# Editing a minibinder against an IS200-like transposase domain

A histidine sits on a β-strand of the target, a bacterial transposase IS200-like domain-containing protein. Histidine is an unusually versatile residue, with a ring that can pack against other side chains, donate a hydrogen bond or accept one.

Target sequence: MTRPLRIEYPDAFYHVMTRGNARLPIFEDDSDREGFLALLGTVSDRFNFVFHSFILMGNHYHLLLETPDANLSAGMRHINGVYTQSFNRRHGRSGHVFQGRYKAILVDAEL

Starting minibinder, 85 residues: MKFRSKNGLWFAGVVWEGPPDPESRKKAKNLIEKVKEIAGDKVKIVVAVLDDDGNLYVFLAAKRRKDLEELGKKAGVKVNFYPYQ

All structures and binding outcomes here come from computation, not measurement. Each variant is built on the best design so far, the incumbent, and compared with it. Edits always refer to the binder.

## Variant 1: p.Tyr57Phe

This edit removes the hydroxyl from Tyr57, on the binder's third strand. The starting design has no reliable placement on the target, so the tyrosine's partners are unknown. Relative to the incumbent, the variant is predicted to be an equivalent binder. It also lacks a reliable placement, and Tyr57 stays.

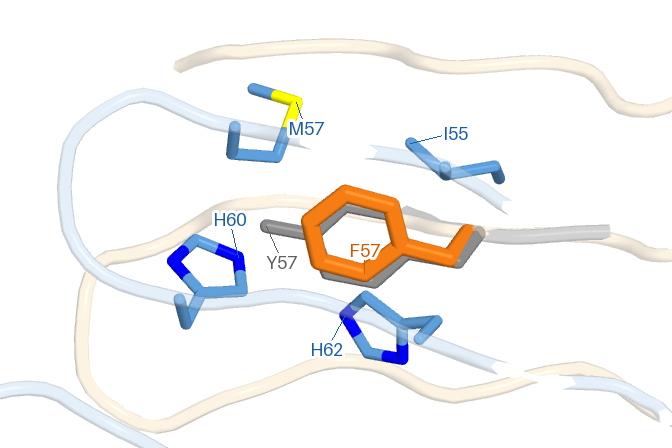
The p.Tyr57Phe edit, with the old side chain gray, the new one orange, and target Ile55, Met57, His60 and His62 blue. In every panel, a dashed line is a polar contact in that particular model; some don't hold up in repeat predictions, and the text doesn't count them.

## Variant 2: p.Lys2Val

Lys2, in the binder's N-terminal loop, likewise has no assignable contacts. When valine is modeled there, the complex is stabilized, and the edit is carried forward. Val2 makes no persistent contact with the target at this stage, so direct interactions do not explain the gain. A β-branched residue may favor a more extended loop.

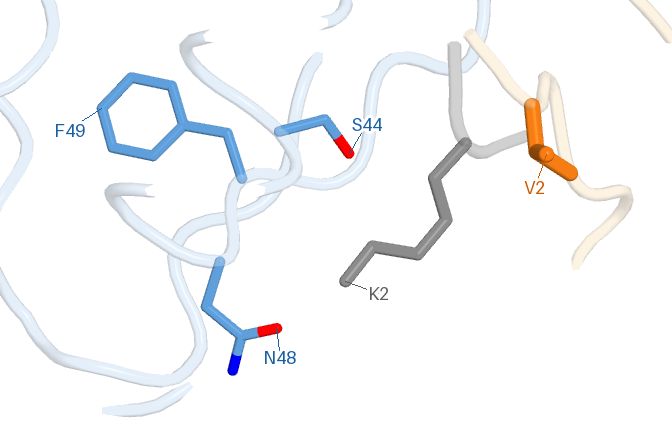
The p.Lys2Val edit with target Ser44, Asn48 and Phe49.

## Variant 3: p.Phe59Ile

In the incumbent, Phe59 on the binder's third strand lies against target His15, Ser53, Phe54, Ile55, His62, Leu63 and Leu64. Once isoleucine replaces it, binding is expected to decrease, so Phe59 stays. The variant cannot be placed with confidence. Isoleucine is hydrophobic too, but probably cannot cover this broad patch as a flat ring does.

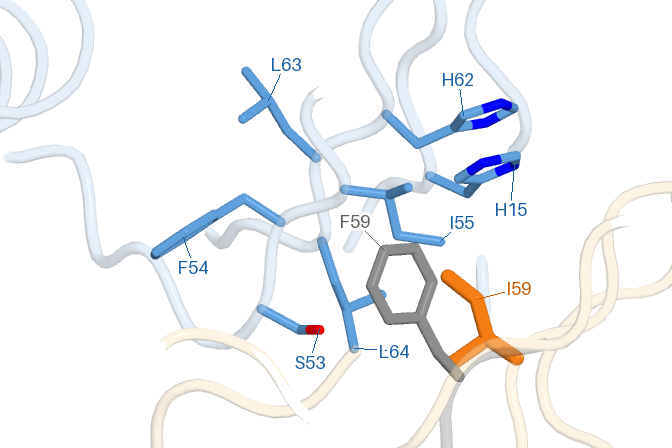
The p.Phe59Ile edit with target residues including His15, Phe54, Ile55 and Leu64.

## Variant 4: p.Phe59Asn and p.Tyr82Ile

Asparagine replaces the same ring, while isoleucine replaces Tyr82 in the binder's C-terminal loop. That tyrosine rests on target Phe54 and hydrogen-bonds to the backbone of target Leu56. If both edits are made, predicted binding is far poorer, and neither is kept. No dependable binding arrangement remains. A small polar amide on a largely hydrophobic patch is a plausible cause, although the two effects cannot be separated.

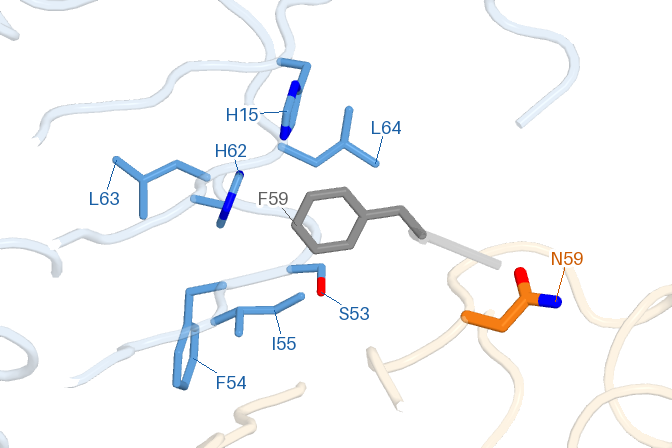
The p.Phe59Asn edit with target residues including His15, Ile55, His62 and Leu64.

## Variant 5: p.Tyr82Pro

Binder Tyr82, the partner of target Phe54 and Leu56, now changes alone. Proline makes the design a better predicted binder than the incumbent and is retained.

Pro82 gives up the hydrogen bond but nestles against target Ser53 and Phe54. Elsewhere, binder Arg4 gains packing with target Vale50's side of the site and a backbone-to-backbone hydrogen bond with target Phe51. The compact, rigid proline may help both ends of the binder settle along this target strand.

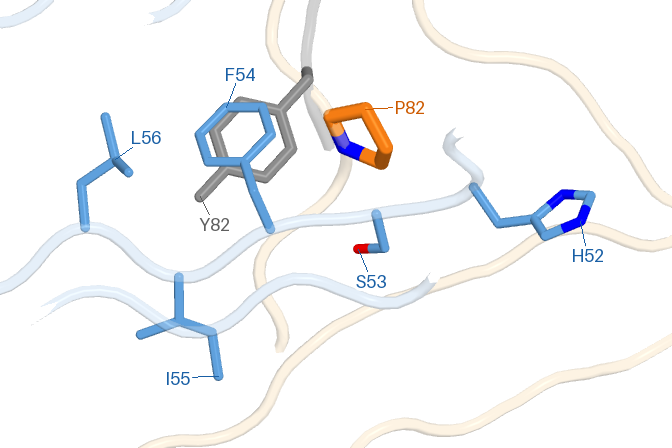
The p.Tyr82Pro edit beside target residues His52 through Leu56.

## Variant 6: p.Val14Asn and p.Phe59Trp

Val14, on the binder's first strand, only grazes target Ile55, whereas binder Phe59 covers the broad patch around it. When asparagine and tryptophan are modeled in their places, the complex is greatly destabilized. Both edits are discarded.

Asn14 remains marginal, and Trp59 loses target His62 and Leu63. Binder Phe11 and Val46 also lose packing, despite new contacts at target Val107 and Asp108. The larger ring may displace the binder's sheet, or asparagine may weaken its first strand.

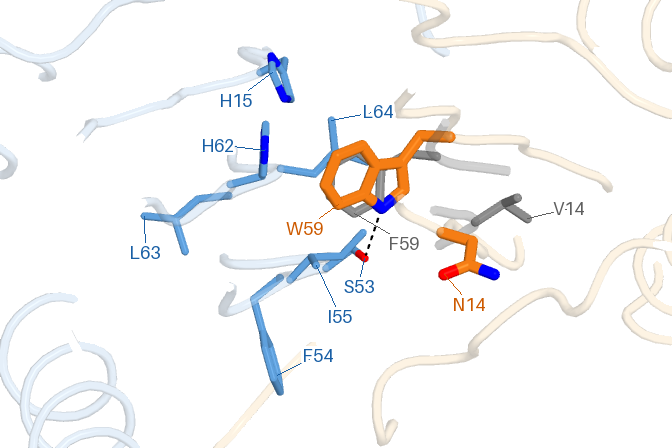
The p.Phe59Trp and p.Val14Asn edits with target residues including His15, Ile55, His62 and Leu63.

## Variant 7: p.Val47Ser

Val47, on the binder's second strand, leans against target His15. Once serine takes its place, binding is expected to increase greatly, and this variant becomes the incumbent.

Ser47 keeps the packing and adds a hydrogen bond to the histidine. Its hydroxyl probably satisfies a ring nitrogen that valine could only cover, and burying a polar atom without a partner is costly. Nearby contacts also shift, with gains at target Val107 and Ala109 and losses at target Leu111.

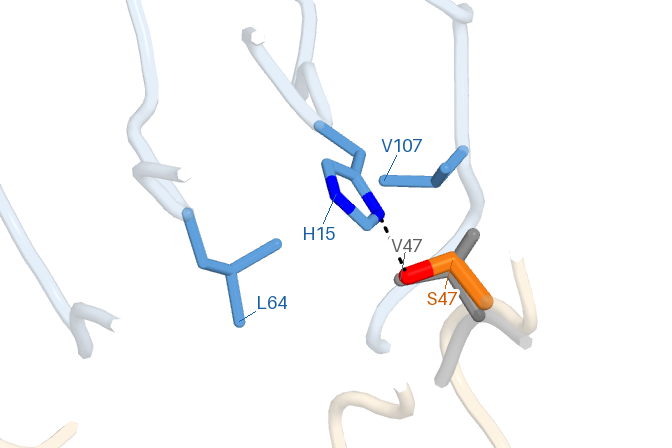
The p.Val47Ser edit with target His15, Leu64 and Val107.

## Variant 8: p.Lys44Tyr

Lys44, on the binder's second strand, runs along the target's tail from Asp108 to Leu111. It forms a salt bridge with Asp108 and hydrogen bonds to the tail's backbone. If tyrosine is substituted, predicted binding is comparable, so Lys44 stays.

Tyr44 touches only target Leu111, while binder Phe11 and Val46 pick up target Phe13. Either this packing compensates, or the polar links to a potentially mobile tail are worth little.

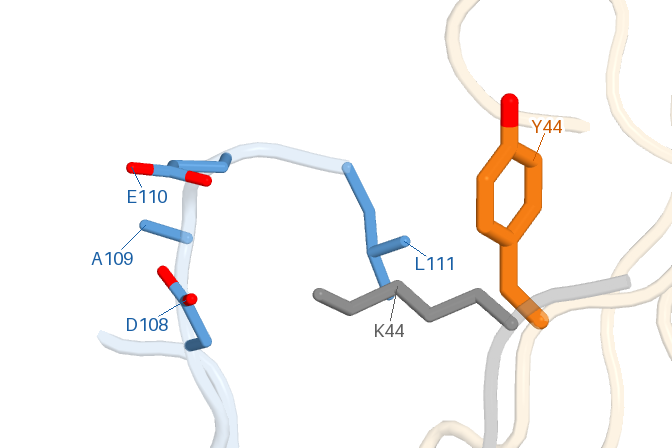
The p.Lys44Tyr edit with target Asp108, Ala109, Glu110 and Leu111.

## Variant 9: p.Met1Gln

Met1, at the binder's N-terminus, has no lasting contact with the target. Relative to the incumbent, glutamine gives an equivalent predicted binder, and this variant is set aside. Gln1 finds no partner either, consistent with a position outside the interface.

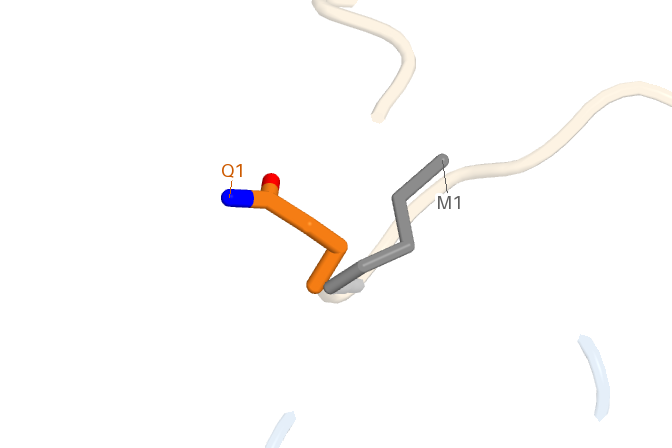
The p.Met1Gln edit, with no target residue near enough to draw.

## Variant 10: p.Ser5Arg

Ser5, in the same binder loop, also lacks a regular target partner. When arginine is modeled, the complex is stabilized, and the edit is kept.

Arg5 merely brushes target His52. However, binder Phe3 gains target Leu40, binder Phe11 regains target Leu111, and binder Val46 reaches target Phe13, while packing on target Ala109 is lost. The benefit may therefore be indirect, through better seating of hydrophobic side chains.

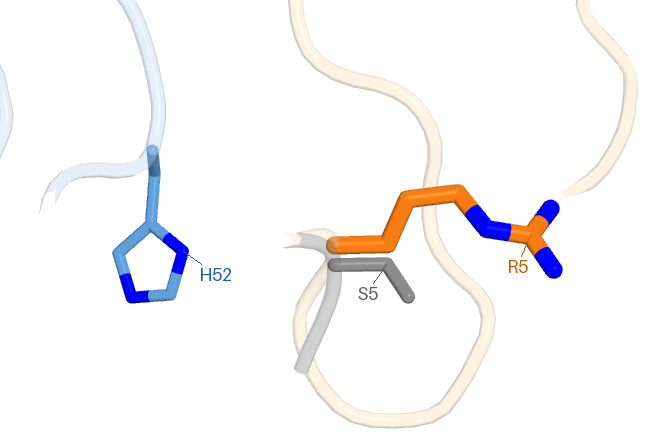
The p.Ser5Arg edit with target His52.

## Variant 11: p.Phe11Ser

Phe11, on the binder's first strand, sits among target Phe13, His52, Leu64 and Leu111. Once it becomes serine, binding is expected to fall sharply, so the incumbent stands.

Ser11 only skims target His52 and Ser53, and binder Phe3 and Val46 lose their recently gained packing. New polar links from binder Lys44 to the target's tail do not make up the difference. Serine presumably leaves a gap in a mostly hydrophobic cluster.

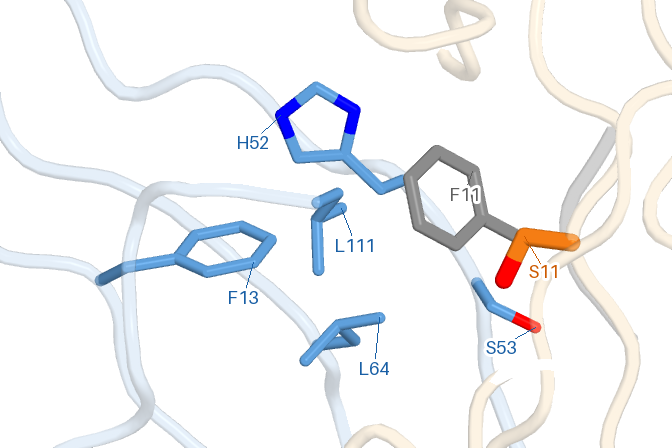
The p.Phe11Ser edit with target Phe13, His52, Ser53, Leu64 and Leu111.

## Variant 12: p.Met1Gln and p.Val58Met

Binder Met1 has no steady partner, and Val58, on the third strand, scarcely reaches target Ile55. If both edits are made, predicted binding is better, and both are carried forward.

The contacts are essentially unchanged and offer no explanation. Because p.Met1Gln alone is neutral in variant 9, Met58 is the likelier contributor, but that comparison uses an earlier incumbent and p.Val58Met is not tested alone.

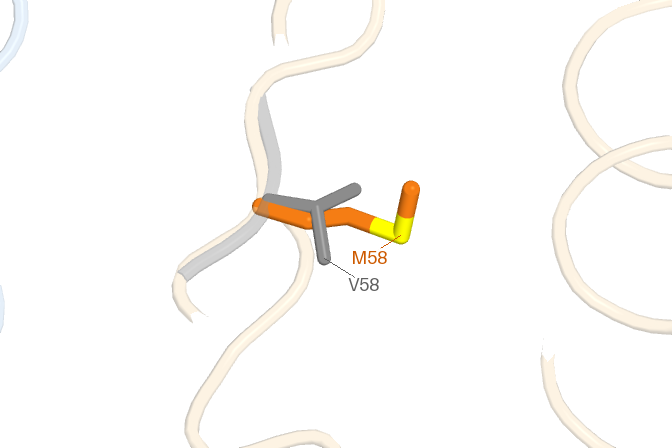
The p.Val58Met edit, with no target residue close enough to show.

## Variant 13: p.Ala12Leu and p.Phe59Arg

Ala12, on the binder's first strand, lightly touches target Ser53, part of the patch under binder Phe59. Relative to the incumbent, these edits make a far poorer predicted binder, and both are dropped. The binder's position becomes uncertain. Arginine may bury an unpaired charge, and leucine may crowd its surroundings; either could contribute.

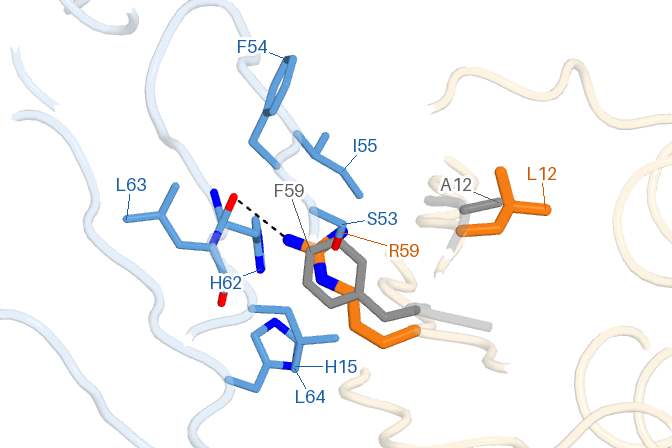
The p.Phe59Arg and p.Ala12Leu edits with target residues including His15, Ser53, Ile55 and Leu64.

## Variant 14: p.Phe59Met

Binder Phe59 still spans the patch that includes target His15, Ile55 and Leu64. When methionine is modeled in its place, the complex is destabilized, and phenylalanine stays.

Met59 preserves the ring's partners except target Leu63. Binder Phe3 loses target Leu40, while binder Asp51 gains a salt bridge with target Arg19. A flexible hydrophobic chain can apparently reach across the patch without filling it as well as a phenyl ring.

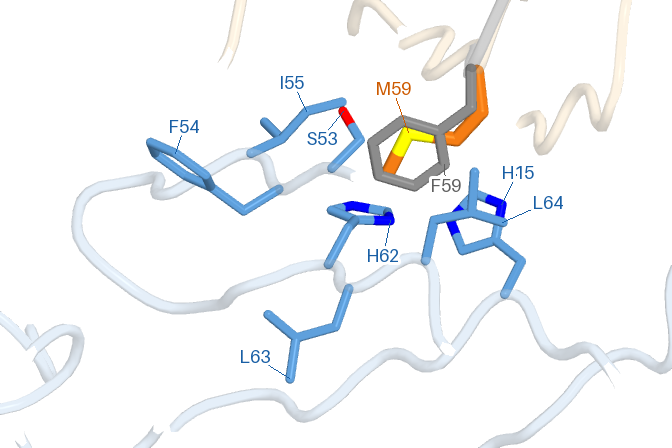
The p.Phe59Met edit with target residues including His15, Ile55, Leu63 and Leu64.

## Variant 15: p.Tyr84Gln

Tyr84, near the binder's C-terminus, hydrogen-bonds to the backbone of target His52. Once glutamine is introduced, binding is expected to stay level, and the incumbent is unchanged. Gln84 holds no persistent contact, suggesting that the bond contributes little, perhaps because water readily replaces it.

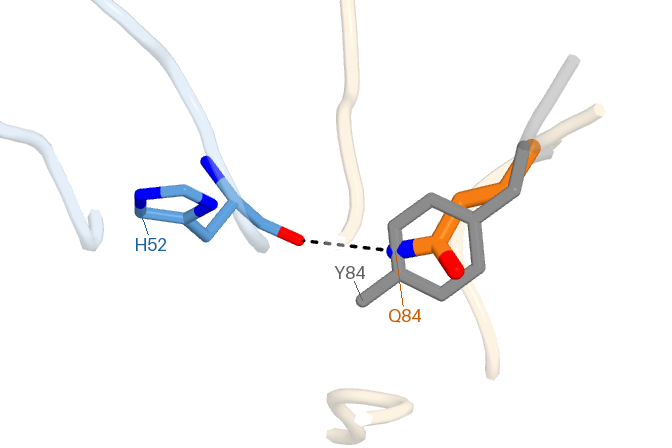
The p.Tyr84Gln edit with target His52.

## Variant 16: p.Pro82Asp

Binder Pro82 rests against target Ser53 and Phe54. If aspartate replaces it, predicted binding is poorer, so proline remains.

Asp82 keeps only target Phe54, which binder Pro83 now also touches. Binder Tyr84 loses its hydrogen bond, though variant 15 suggests that this matters little. More probably, the cost comes from loosening the loop and placing a carboxylate against a nonpolar ring.

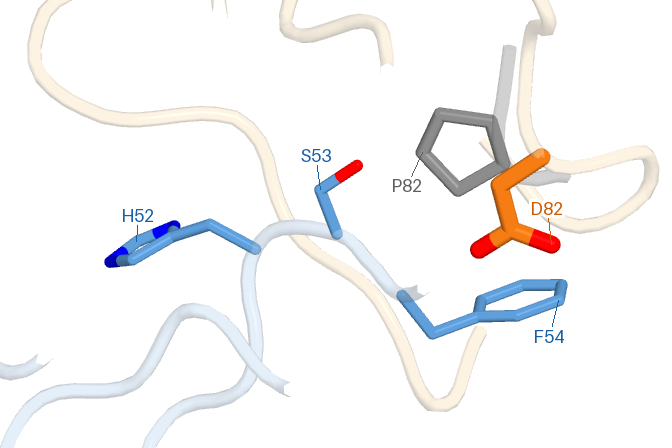
The p.Pro82Asp edit with target His52, Ser53 and Phe54.

## Variant 17: p.Phe3Asn and p.Lys6Asn

In the binder's N-terminal loop, Phe3 bridges the target's helix, at Leu37 and Leu40, and its strand from Phe51 to Phe54. Binder Lys6 lies against target His52 and forms a salt bridge with target Glu66. Relative to the incumbent, the paired asparagines make a poorer predicted binder and are not kept.

Asn3 has no lasting contact, while Asn6 trades the salt bridge for a hydrogen bond to target His52. Binder Arg4 loses its backbone hydrogen bonds to target Phe51 and His52. The loop seems to lose its anchorage, although neither edit can be blamed alone.

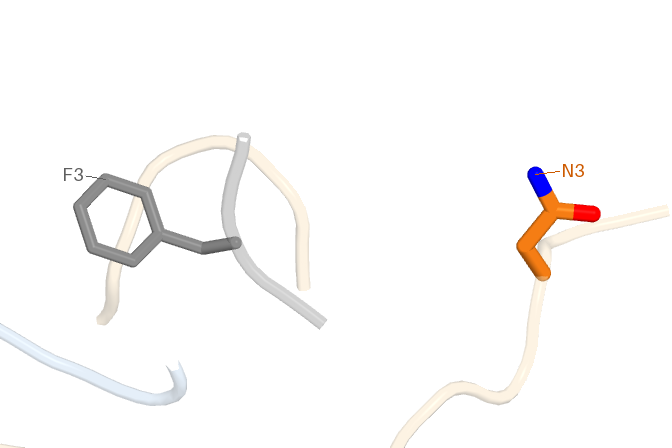
The p.Phe3Asn edit, with the old binder superimposed on the new pose and no target residue near enough to draw.

## The resulting design

The best design is variant 12, which carries p.Met1Gln, p.Lys2Val, p.Ser5Arg, p.Val47Ser, p.Val58Met and p.Tyr82Pro. It is predicted to bind far better than the start, with a confidently modeled interface.

Final sequence: QVFRRKNGLWFAGVVWEGPPDPESRKKAKNLIEKVKEIAGDKVKIVSAVLDDDGNLYMFLAAKRRKDLEELGKKAGVKVNFPPYQ

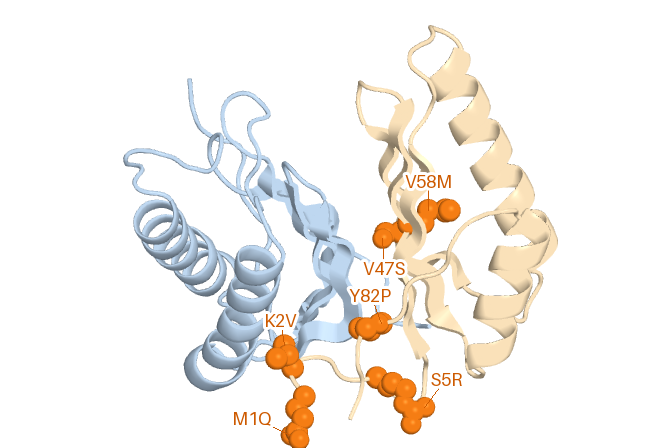
The whole final complex, with the target pale blue, the binder pale orange and side chains that differ from the start as orange spheres.

## What this target wants from a binder

The predictions favor well-fitted aromatic rings against the target's sheet. Binder position 59 prefers phenylalanine to isoleucine or methionine, and variants containing asparagine, arginine or tryptophan there fare far worse, though each carries a second edit. Binder Phe11 covers the neighboring cluster around target Phe13 and Leu64. Binder position 47 favors a small hydroxyl-bearing side chain that can hydrogen-bond to target His15.

Around this center, the models favor proline at binder position 82, against target Ser53 and Phe54, and an anchored N-terminal loop. In that loop, Val2 ultimately packs against target Leu40, Gly41 and Phe51, and binder Phe3 and Lys6 are best kept together. Binder Arg5, and possibly Met58, appear to help indirectly, while positions 1, 44 and 84 tolerate the substitutions tried.

The predictions argue against resizing the ring at binder position 59, replacing the aromatic anchors with polar residues, or exchanging Pro82 for a negative charge.